This site asks a binder to satisfy several kinds of chemistry in a small area. The target is a LytR/AlgR family response regulator transcription factor from *Chryseobacterium*. Its strand from H8 to I10, continuing to D11 and F12, has backbone free to pair with a partner. Two arginines, R7 and R9, bring positive charge, while I10 and F12 are greasy and D11, E14 and D38 are acidic. Alongside lies a helix with S42, M43, I45 and Q46.

Target sequence: MKSSGQRHRIDFNEILYVESIKDYVNIRTENEEFIVLDTLKSMEIQLSERFVRIHKFFIVNLDKIKSIGAKKVNFPGYEIPIGESYRAGLLDRLK

The binder is a nanobody, numbered sequentially along the chain shown.

Starting binder sequence: QVQLQESGGGLVQPGGSLRLSCAASGTIPSSNILGWYRQAPGKERELVASINGNGIEAYAESVEGRFTISRDNVKNTLYLQMNSLKPEDTAMYYCRDKTRNSWGQGTQVTVSS

In silico complex, binder last:
């Protein structure tokens, strides 16, 4: 199923993070968002290895992170929480 | 045990085009997530493009605007249309069913300078 009835052509490097909202995912770039009927599990499989799930509701792009705090990652204009059970996986990816 | 086989690689001049095909030996569910990867000599294998059952196509920055991934669920075939090829696109190209984690054998694309 296409968001708004069209296929979405998305550059991996434009994506900041992907958020799960009920039955949809919001794919956030710097300038726009794409709301698509999909799951984070499916997005984890589709996206490149530079993307990591850091919360039950969020996947982030490692190449777009501006800074990483103890309980959140920062992007320009956005803060994304790190779920406790996801912290080890995130730290492993940062090495 | 569905097998994947790539074809359509070859030698092409810069600026040229190639269309890669990946034929499955059996049914690939339309919901499965498929992708094309490439590996140049001395480099890590990288995801070039992926497509899912919901119409999302995602691309690496280095190929965006030049490559198009598509699938034919009736023929169980995945395609990669490669336009405006550059020497940097030279690599072994692999198709992958990312949902099943199965790989094809690869097809060589060489863009001569």
């Amino acid at each position: 199923m296409k968001s708004s009835g069209q296929r979405h052509r998305i550059d991996f490097n434009e994506i900041l993070y992907v958020e799960s909202i009920k039955d949809y995912v919001n794919i956030r770039t710097e300038n726009e968002e794409f709301i698509v009927l999909d799951t984070l599990k499916s997005m984890e499989i589709q996206l490149s290895e530079r993307f990591v799930r850091i919360h039950k509701f969020f996947i982030v792009n490692l190449d777009k992170i501006k800074s990483i705090g103890a309980k959140k990652v920062n992007f320009p204009g956005y803060e994304i929480p790190i779920g406790e059970s996801y912290r080890a996986g995130l730290l492993d990816r940062l090495k | 045990q569905v097998q994947l086989q790539e074809s359509g690689g070859g030698l092409v001049q810069p600026g040229g085009s190639l269309r890669l095909s990946c034929a499955a030996s059996g049914t690939i569910p339309s919901s499965n997530i498929l992708g094309w990867y490439r590996q140049a000599p001395g480099k890590e294998r990288e995801l070039v493009a992926s497509i899912n059952g919901n119409g999302i196509e995602a691309y690496a920055e280095s190929v965006e605007g030049r490559f198009t991934i598509s699938r034919d669920n009736v023929k169980n075939t995945l395609y990669l249309q490669m336009n405006s090829l550059k020497p940097e696109d030279t690599a072994m190209y692999y198709c992958r069913d990312k949902t099943r984690n199965s790989w094809g054998q690869g097809t060589q694309v060489t863009v001569s300078s």

In the starting model, the second binding loop (CDR2) did most of the work. Binder residues G55, E57 and Y59 paired with the target strand through their backbones, and E57 also formed a salt bridge with R7. Binder S50, N52 and I56 met Q46, while I33 and K98 covered the helix near I45.

Structures and outcomes alike are computed: they are likely, but no experiment has verified them. Each step altered the parent, the best design up to that point, and a variant replaced it only if predicted to bind better.

### Step 1: positions 30 and 99

The variant with S to F at position 30 and T to E at position 99 was predicted to show stronger binding than the parent. It became the new parent. Residue 30, in the first binding loop (CDR1), had no steady target contact before or after. Residue 99, in the third (CDR3), only grazed target I45 in either form. The contacts therefore leave the gain unexplained, and the two changes cannot be separated.

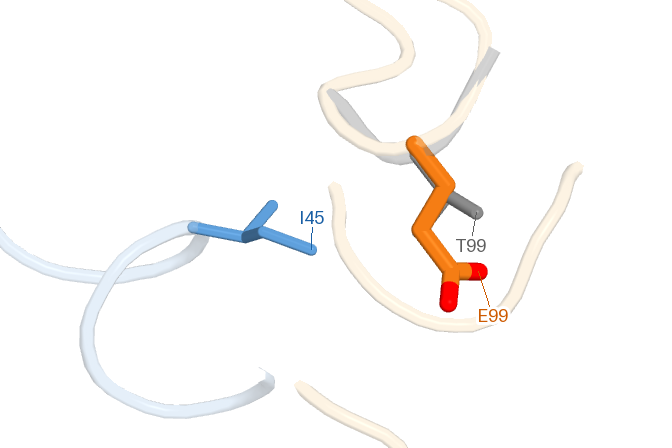
T to E at position 99 of the binder, shown with target residue I45; the old side chain is gray, the new one orange and the target blue. These views use one predicted model apiece and draw its polar contacts as dashes; the text follows the consensus of the predictions, so the two can differ.

### Step 2: positions 58 and 59

Model output for A to G at position 58 with Y to W at position 59: greatly improved predicted binding to the target. Both changes were carried forward. In CDR2, A58 had rested against target F12, and G58 made only slight contact with I10 and F12. Y59 had bonded to and packed on R9. W59 gave up that hydrogen bond but spread over R9, I10 and D11, keeping its backbone pairing with I10 and F12. The larger aromatic surface may have helped, though this step alone could not assign the credit.

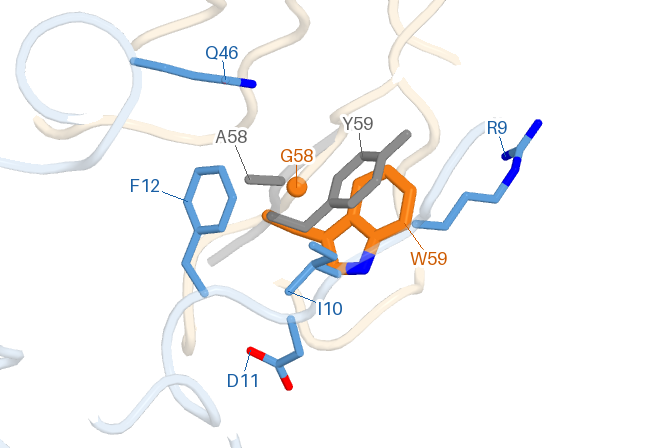
A to G at position 58 and Y to W at position 59, with target residues R9, I10, D11, F12 and Q46.

### Step 3: position 59

If the parent was edited by W to Y at position 59, it was expected to bind the target far less strongly. The parent kept W59. Tyrosine regained the hydrogen bond to R9 and held the backbone pairing, but lost the packing on I10 and D11. With only glycine beside it at position 58, that lost coverage was probably costly. This single change isolates W59 as valuable in that setting.

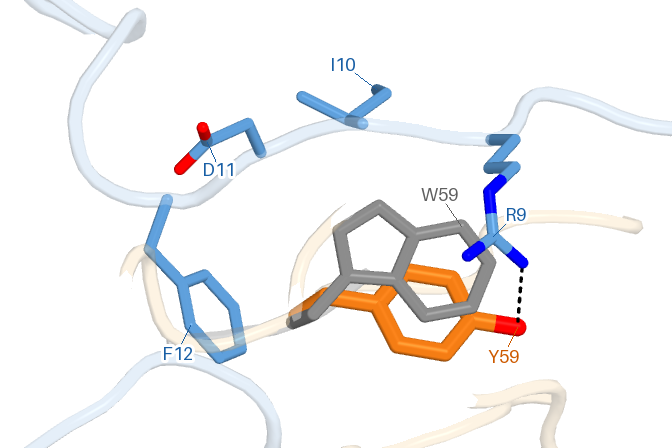
W to Y at position 59, with target residues R9, I10, D11 and F12.

### Step 4: positions 54 and 56

N to S at position 54 with I to P at position 56 was predicted to render the binder much less potent at binding the target. The parent stood. Its N54 bonded to and packed on D38, while I56 packed on V36, M43 and Q46 and also bonded to Q46 through its backbone. The model could not place the variant reliably, so its new contacts are unknown. Rigid proline was perhaps a poor stand-in for isoleucine, but the two changes came together.

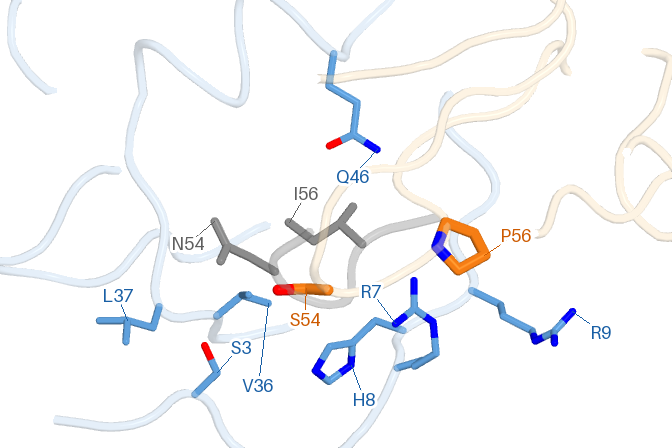
N to S at position 54 and I to P at position 56, with the variant laid onto the earlier design's pose near target residues V36, L37 and Q46.

### Step 5: positions 32, 57, 58 and 100

The variant with N to D at position 32, E to Y at position 57, G to L at position 58 and R to T at position 100 was predicted to show stronger binding than the parent. All four changes were kept. E57 had formed salt bridges with R7 and R9; Y57 replaced them with a hydrogen bond to R7 and packing on both arginines. L58 covered I10, F12, Q46 and L47, where G58 had barely reached. Leucine's greasy bulk plausibly suited that patch. Residues 32 and 100 had no steady contact in either form, and the step does not divide the credit.

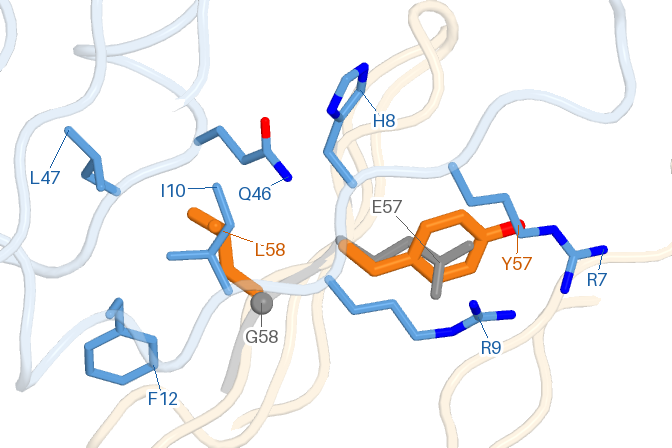
E to Y at position 57 and G to L at position 58, with target residues R7, H8, R9, I10, F12, Q46 and L47.

### Step 6: positions 57 and 58

Model output for Y to G at position 57 with L to Y at position 58: severely impaired predicted binding to the target. Neither change was kept. Y57 had held R7 and R9, and L58 had covered the greasy patch around I10 and F12. Glycine has no side chain with which to grip the arginines, a likely part of the loss. The predicted pose was too uncertain to show what Y58 did instead.

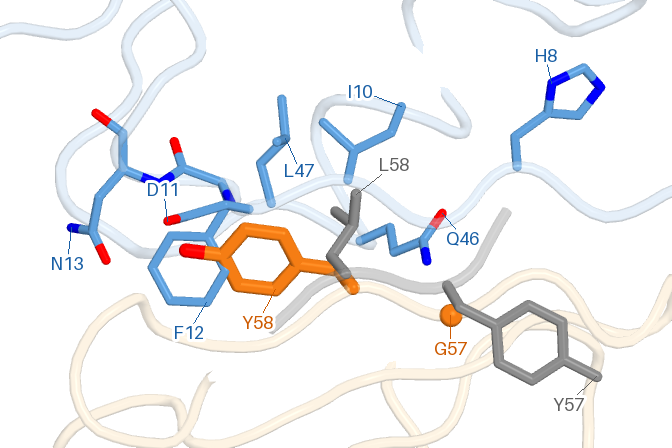
Y to G at position 57 and L to Y at position 58, with the variant laid onto the earlier design's pose near target residues I10, F12, Q46 and L47.

### Step 7: positions 55 and 57

If the parent was edited by G to T at position 55 and Y to N at position 57, it was expected to bind the target far less strongly. It was left unaltered. T55 lost the backbone pairing that G55 made with H8. N57 still paired with H8, but not with I10, and its side chain no longer held R7 or R9. S50 and N52 also lost some of their contact with Q46, while T68 gained a hydrogen bond to R9. The shorter asparagine probably could not replace tyrosine's reach, though position 55 changed too.

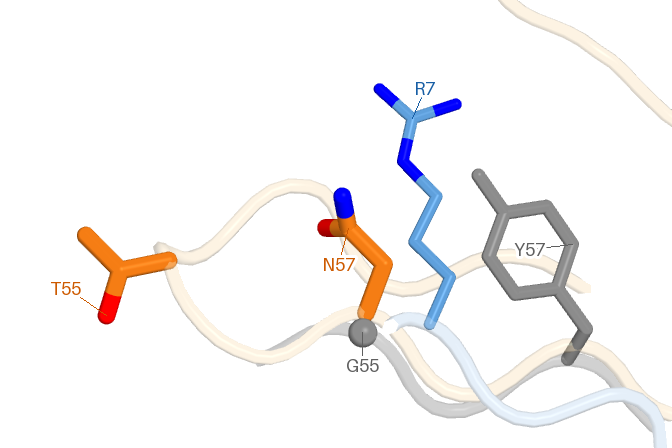
G to T at position 55 and Y to N at position 57, with the old binder laid onto the new pose near target residue R7.

### Step 8: position 57

Y to T at position 57 was predicted to render the binder much less potent at binding the target. Y57 remained in the parent. Threonine kept the backbone pairing with H8 and I10 and added a side-chain bond to the backbone of H8, but the contacts with R7 and R9 vanished. Nearby, N54 swapped its contacts with D38 for a bond to the backbone of L37, and I56 lost M43. As the only change made, this points to the tyrosine side chain itself; its aromatic bulk over the arginines is the probable reason.

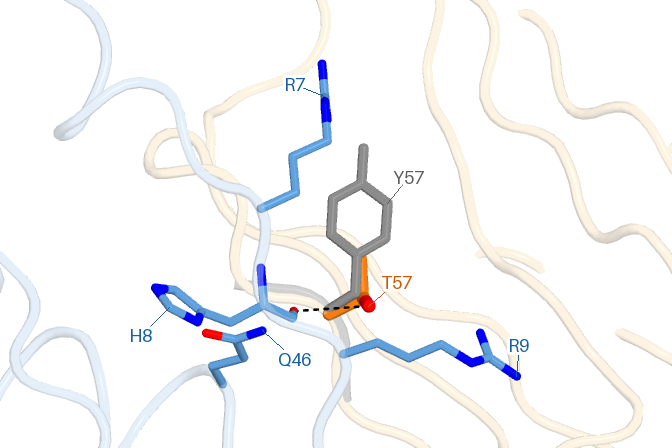
Y to T at position 57, with target residues R7, H8, R9 and Q46.

### Step 9: positions 52 and 55

The variant with N to I at position 52 and G to H at position 55 was predicted to show far weaker binding than the parent. Both original residues stayed. N52 had bonded to D38 and Q46, and G55 had paired with the backbone of H8. Isoleucine's side chain cannot form hydrogen bonds, which may account for some of the loss. No dependable pose was available to show the new arrangement.

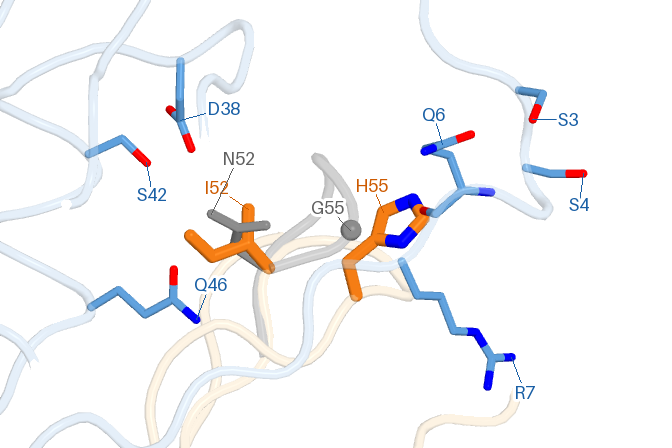
N to I at position 52 and G to H at position 55, with the variant laid onto the earlier design's pose near target residues R7, D38, S42 and Q46.

### Step 10: positions 52, 55, 56 and 98

Model output for N to P at position 52, G to M at position 55, I to V at position 56 and K to Q at position 98: severely impaired predicted binding to the target. None was carried forward. The parent's K98, in CDR3, bonded to the backbone of I45, Q46 and L47, and I56 packed on V36, D38, M43 and Q46. Proline also removed the polar side chain that N52 had offered D38 and Q46, a possible contributor. With four changes and an unreliable pose, blame cannot be apportioned.

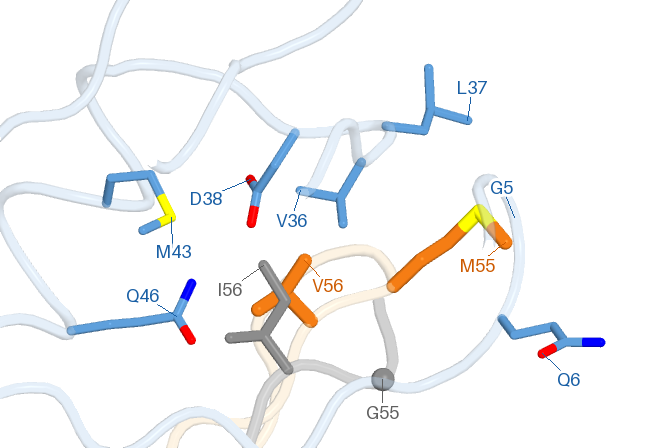
G to M at position 55 and I to V at position 56, with target residues V36, L37, D38, M43 and Q46.

### Step 11: positions 33 and 55

If the parent was edited by I to V at position 33 and G to P at position 55, it was expected to bind the target less strongly. The parent held its place. V33, in CDR1, still packed on I45 and Q46 but lost S42, as might be expected of a smaller side chain. P55 lost the backbone pairing with H8 and only brushed R7 and H8. N54 again traded D38 for the backbone of L37. The two changes cannot be weighed separately.

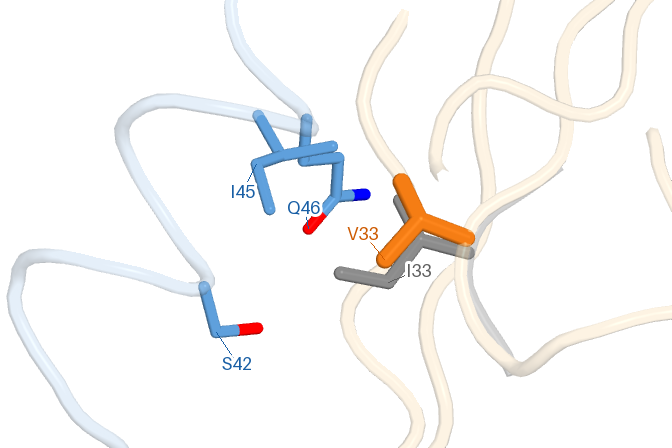
I to V at position 33, with target residues S42, I45 and Q46.

### Step 12: positions 55 and 56

G to Q at position 55 with I to L at position 56 was predicted to render the binder much less potent at binding the target. The parent was retained. Leucine is as greasy as isoleucine and similar in size, so lost hydrophobicity is an unlikely explanation. Glutamine's added bulk beside H8 may have been harder to fit, but the model gave no firm placement to test that idea.

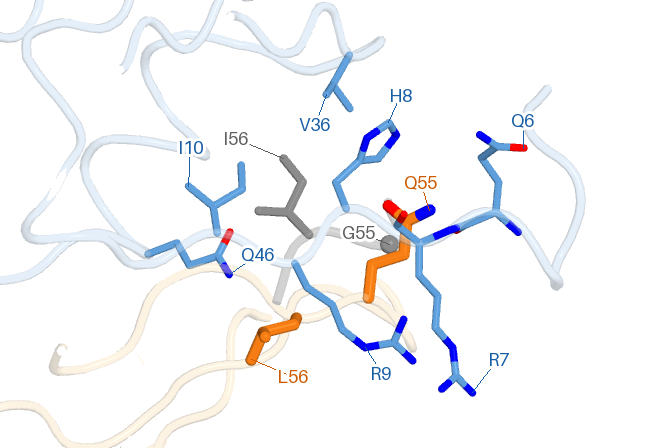
G to Q at position 55 and I to L at position 56, with the variant laid onto the earlier design's pose near target residues H8, V36 and Q46.

### Step 13: positions 52 and 55

The variant with N to D at position 52 and G to Y at position 55 was predicted to show far weaker binding than the parent. Neither change was adopted. N52 had bonded to D38, so aspartate would have put one negative charge near another, a plausible source of repulsion. Tyrosine also replaced the glycine that paired with H8, and the uncertain pose could not separate the effects.

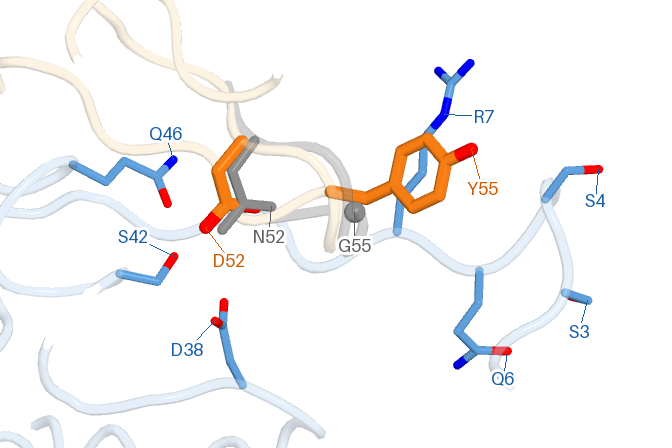
N to D at position 52 and G to Y at position 55, with the variant laid onto the earlier design's pose near target residues R7, D38, S42 and Q46.

### Step 14: positions 50 and 57

Model output for S to D at position 50 with Y to F at position 57: severely impaired predicted binding to the target. S50 and Y57 were both retained. S50 had bonded to Q46 through both its backbone and its side chain. Phenylalanine keeps an aromatic ring but lacks the hydroxyl, so it could not have preserved the side-chain bond to R7. That may have mattered, but S50D was present too and the variant's pose was not trustworthy.

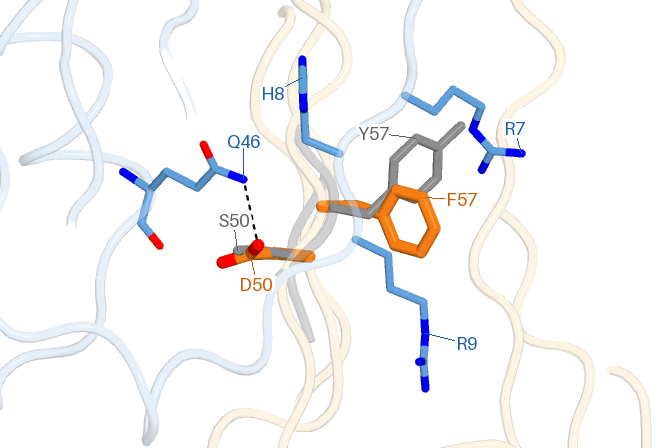
S to D at position 50 and Y to F at position 57, with target residues R7, H8, R9 and Q46.

### Step 15: position 59

If the parent was edited by W to Y at position 59, it was expected to bind the target more strongly. Y59 was carried forward. This was the same change as in step 3, now made beside Y57 and L58. Tyrosine again gave up packing on I10 and D11 for a hydrogen bond to R9, and F67 gained a backbone bond to R9. E61 packed on D11 but came close to E14, an unfavorable pairing of like charges. With L58 already covering I10, tryptophan's extra bulk was perhaps less necessary.

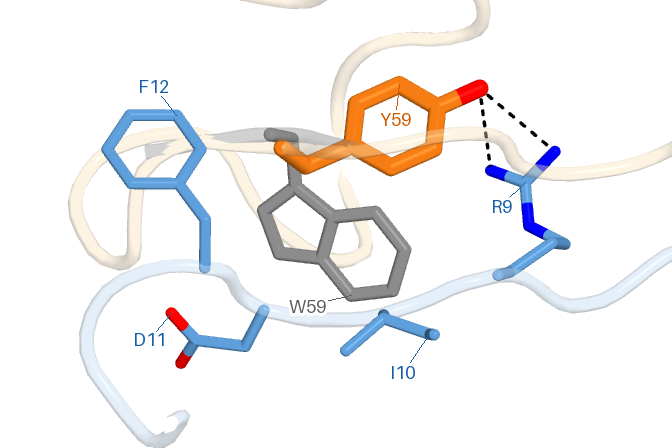
W to Y at position 59, with target residues R9, I10, D11 and F12.

### Step 16: positions 50 and 59

S to K at position 50 with Y to E at position 59 was predicted to render the binder much less potent at binding the target. The parent kept S50 and Y59. Glutamate could in principle attract R9, but it lacks the aromatic ring that had packed there. Lysine is also much larger than the serine that sat against Q46. Without a reliable pose, neither change can be singled out.

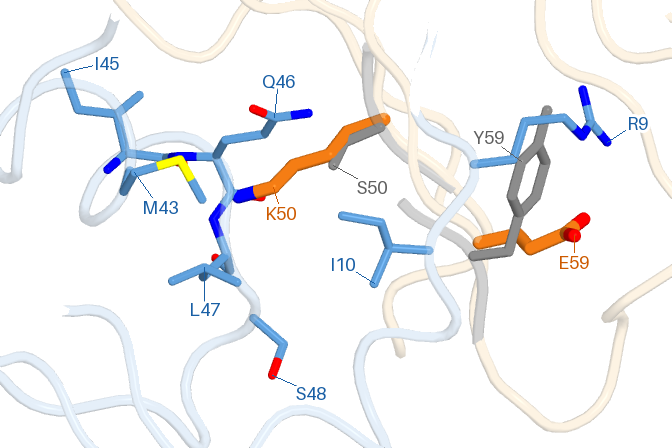
S to K at position 50 and Y to E at position 59, with the variant laid onto the earlier design's pose near target residues R9, I10, I45 and Q46.

### Step 17: positions 33, 50, 51 and 56

The variant with I to S at position 33, S to D at position 50, I to Y at position 51 and I to L at position 56 was predicted to show far weaker binding than the parent. All four were dropped. I33 had packed on S42, I45 and Q46, and small, polar serine would offer less greasy surface there. I51 had only grazed Q46. The joint change and poorly defined pose leave each residue's share unknown.

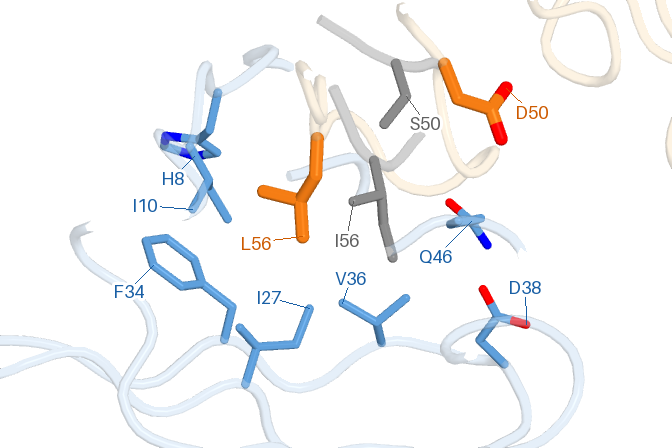
S to D at position 50 and I to L at position 56, with target residues I27, V36, D38 and Q46.

### Step 18: positions 58 and 59

Model output for L to E at position 58 with Y to H at position 59: severely impaired predicted binding to the target. L58 and Y59 remained. Glutamate would place a charge where leucine had covered I10, F12 and L47, a likely mismatch. Histidine also replaced the tyrosine that bonded to and packed on R9. The pose was too doubtful to divide the loss.

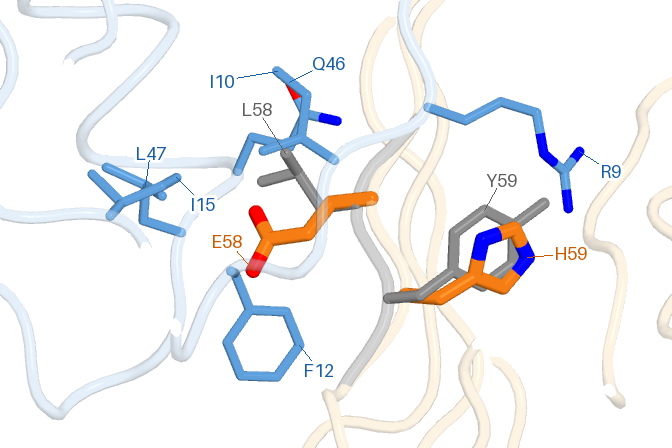
L to E at position 58 and Y to H at position 59, with the variant laid onto the earlier design's pose near target residues R9, I10, F12 and L47.

### Step 19: positions 50, 51, 57 and 58

If the parent was edited by S to G at position 50, I to P at position 51, Y to K at position 57 and L to A at position 58, it was expected to bind the target far less strongly. The parent was unchanged. Lysine would have brought positive charge towards R7, where Y57 had bonded and packed, so repulsion is one plausible cause. Alanine was also much smaller than the leucine over I10 and F12. Again, the model settled on no clear pose.

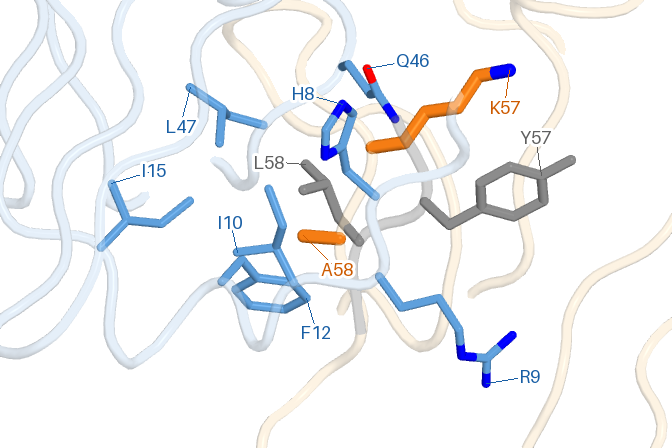
Y to K at position 57 and L to A at position 58, with the variant laid onto the earlier design's pose near target residues H8, I10, F12 and L47.

### The best design and what the site wants

The best design was the one reached at step 15, predicted to bind far better than the start. It carried F30, D32, Y57, L58, E99 and T100, with position 59 back to its original tyrosine.

Final binder sequence: QVQLQESGGGLVQPGGSLRLSCAASGTIPFSDILGWYRQAPGKERELVASINGNGIYLYAESVEGRFTISRDNVKNTLYLQMNSLKPEDTAMYYCRDKETNSWGQGTQVTVSS

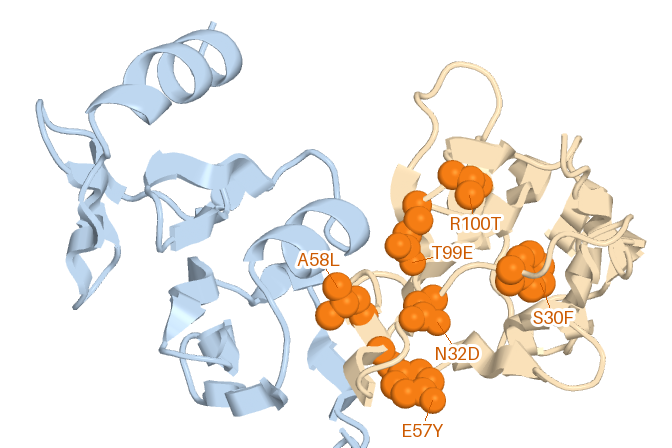
The whole final complex, with the target pale blue, the binder pale orange and the side chains that differ from the start shown as orange spheres.

The predictions favor a CDR2 that pairs with the target strand while its side chains meet the arginines and the greasy patch. Position 57 favored tyrosine, which touches R7; the single change to threonine gives the clearest evidence. Position 59 wanted an aromatic residue over R9, but the better one depended on its neighbors: tryptophan beside G58, tyrosine beside Y57 and L58. Leucine at 58 suited I10, F12 and L47, though its own contribution was never isolated.

Other preferences are less certain because the changes came in groups. Every set that replaced G55 was predicted to do worse, which supports keeping a small residue where the backbone meets H8. Sets that altered S50 or N52 were also predicted to lose, consistent with a need for compact, polar side chains near Q46 and D38. Greasy residues at 33 and 56, and K98 against the end of the helix, are likewise sensible to retain.

The predictions advise against putting charge on the greasy patch, negative charge near D38 or positive charge near R7. They also suggest testing position 59 again whenever its neighbors change.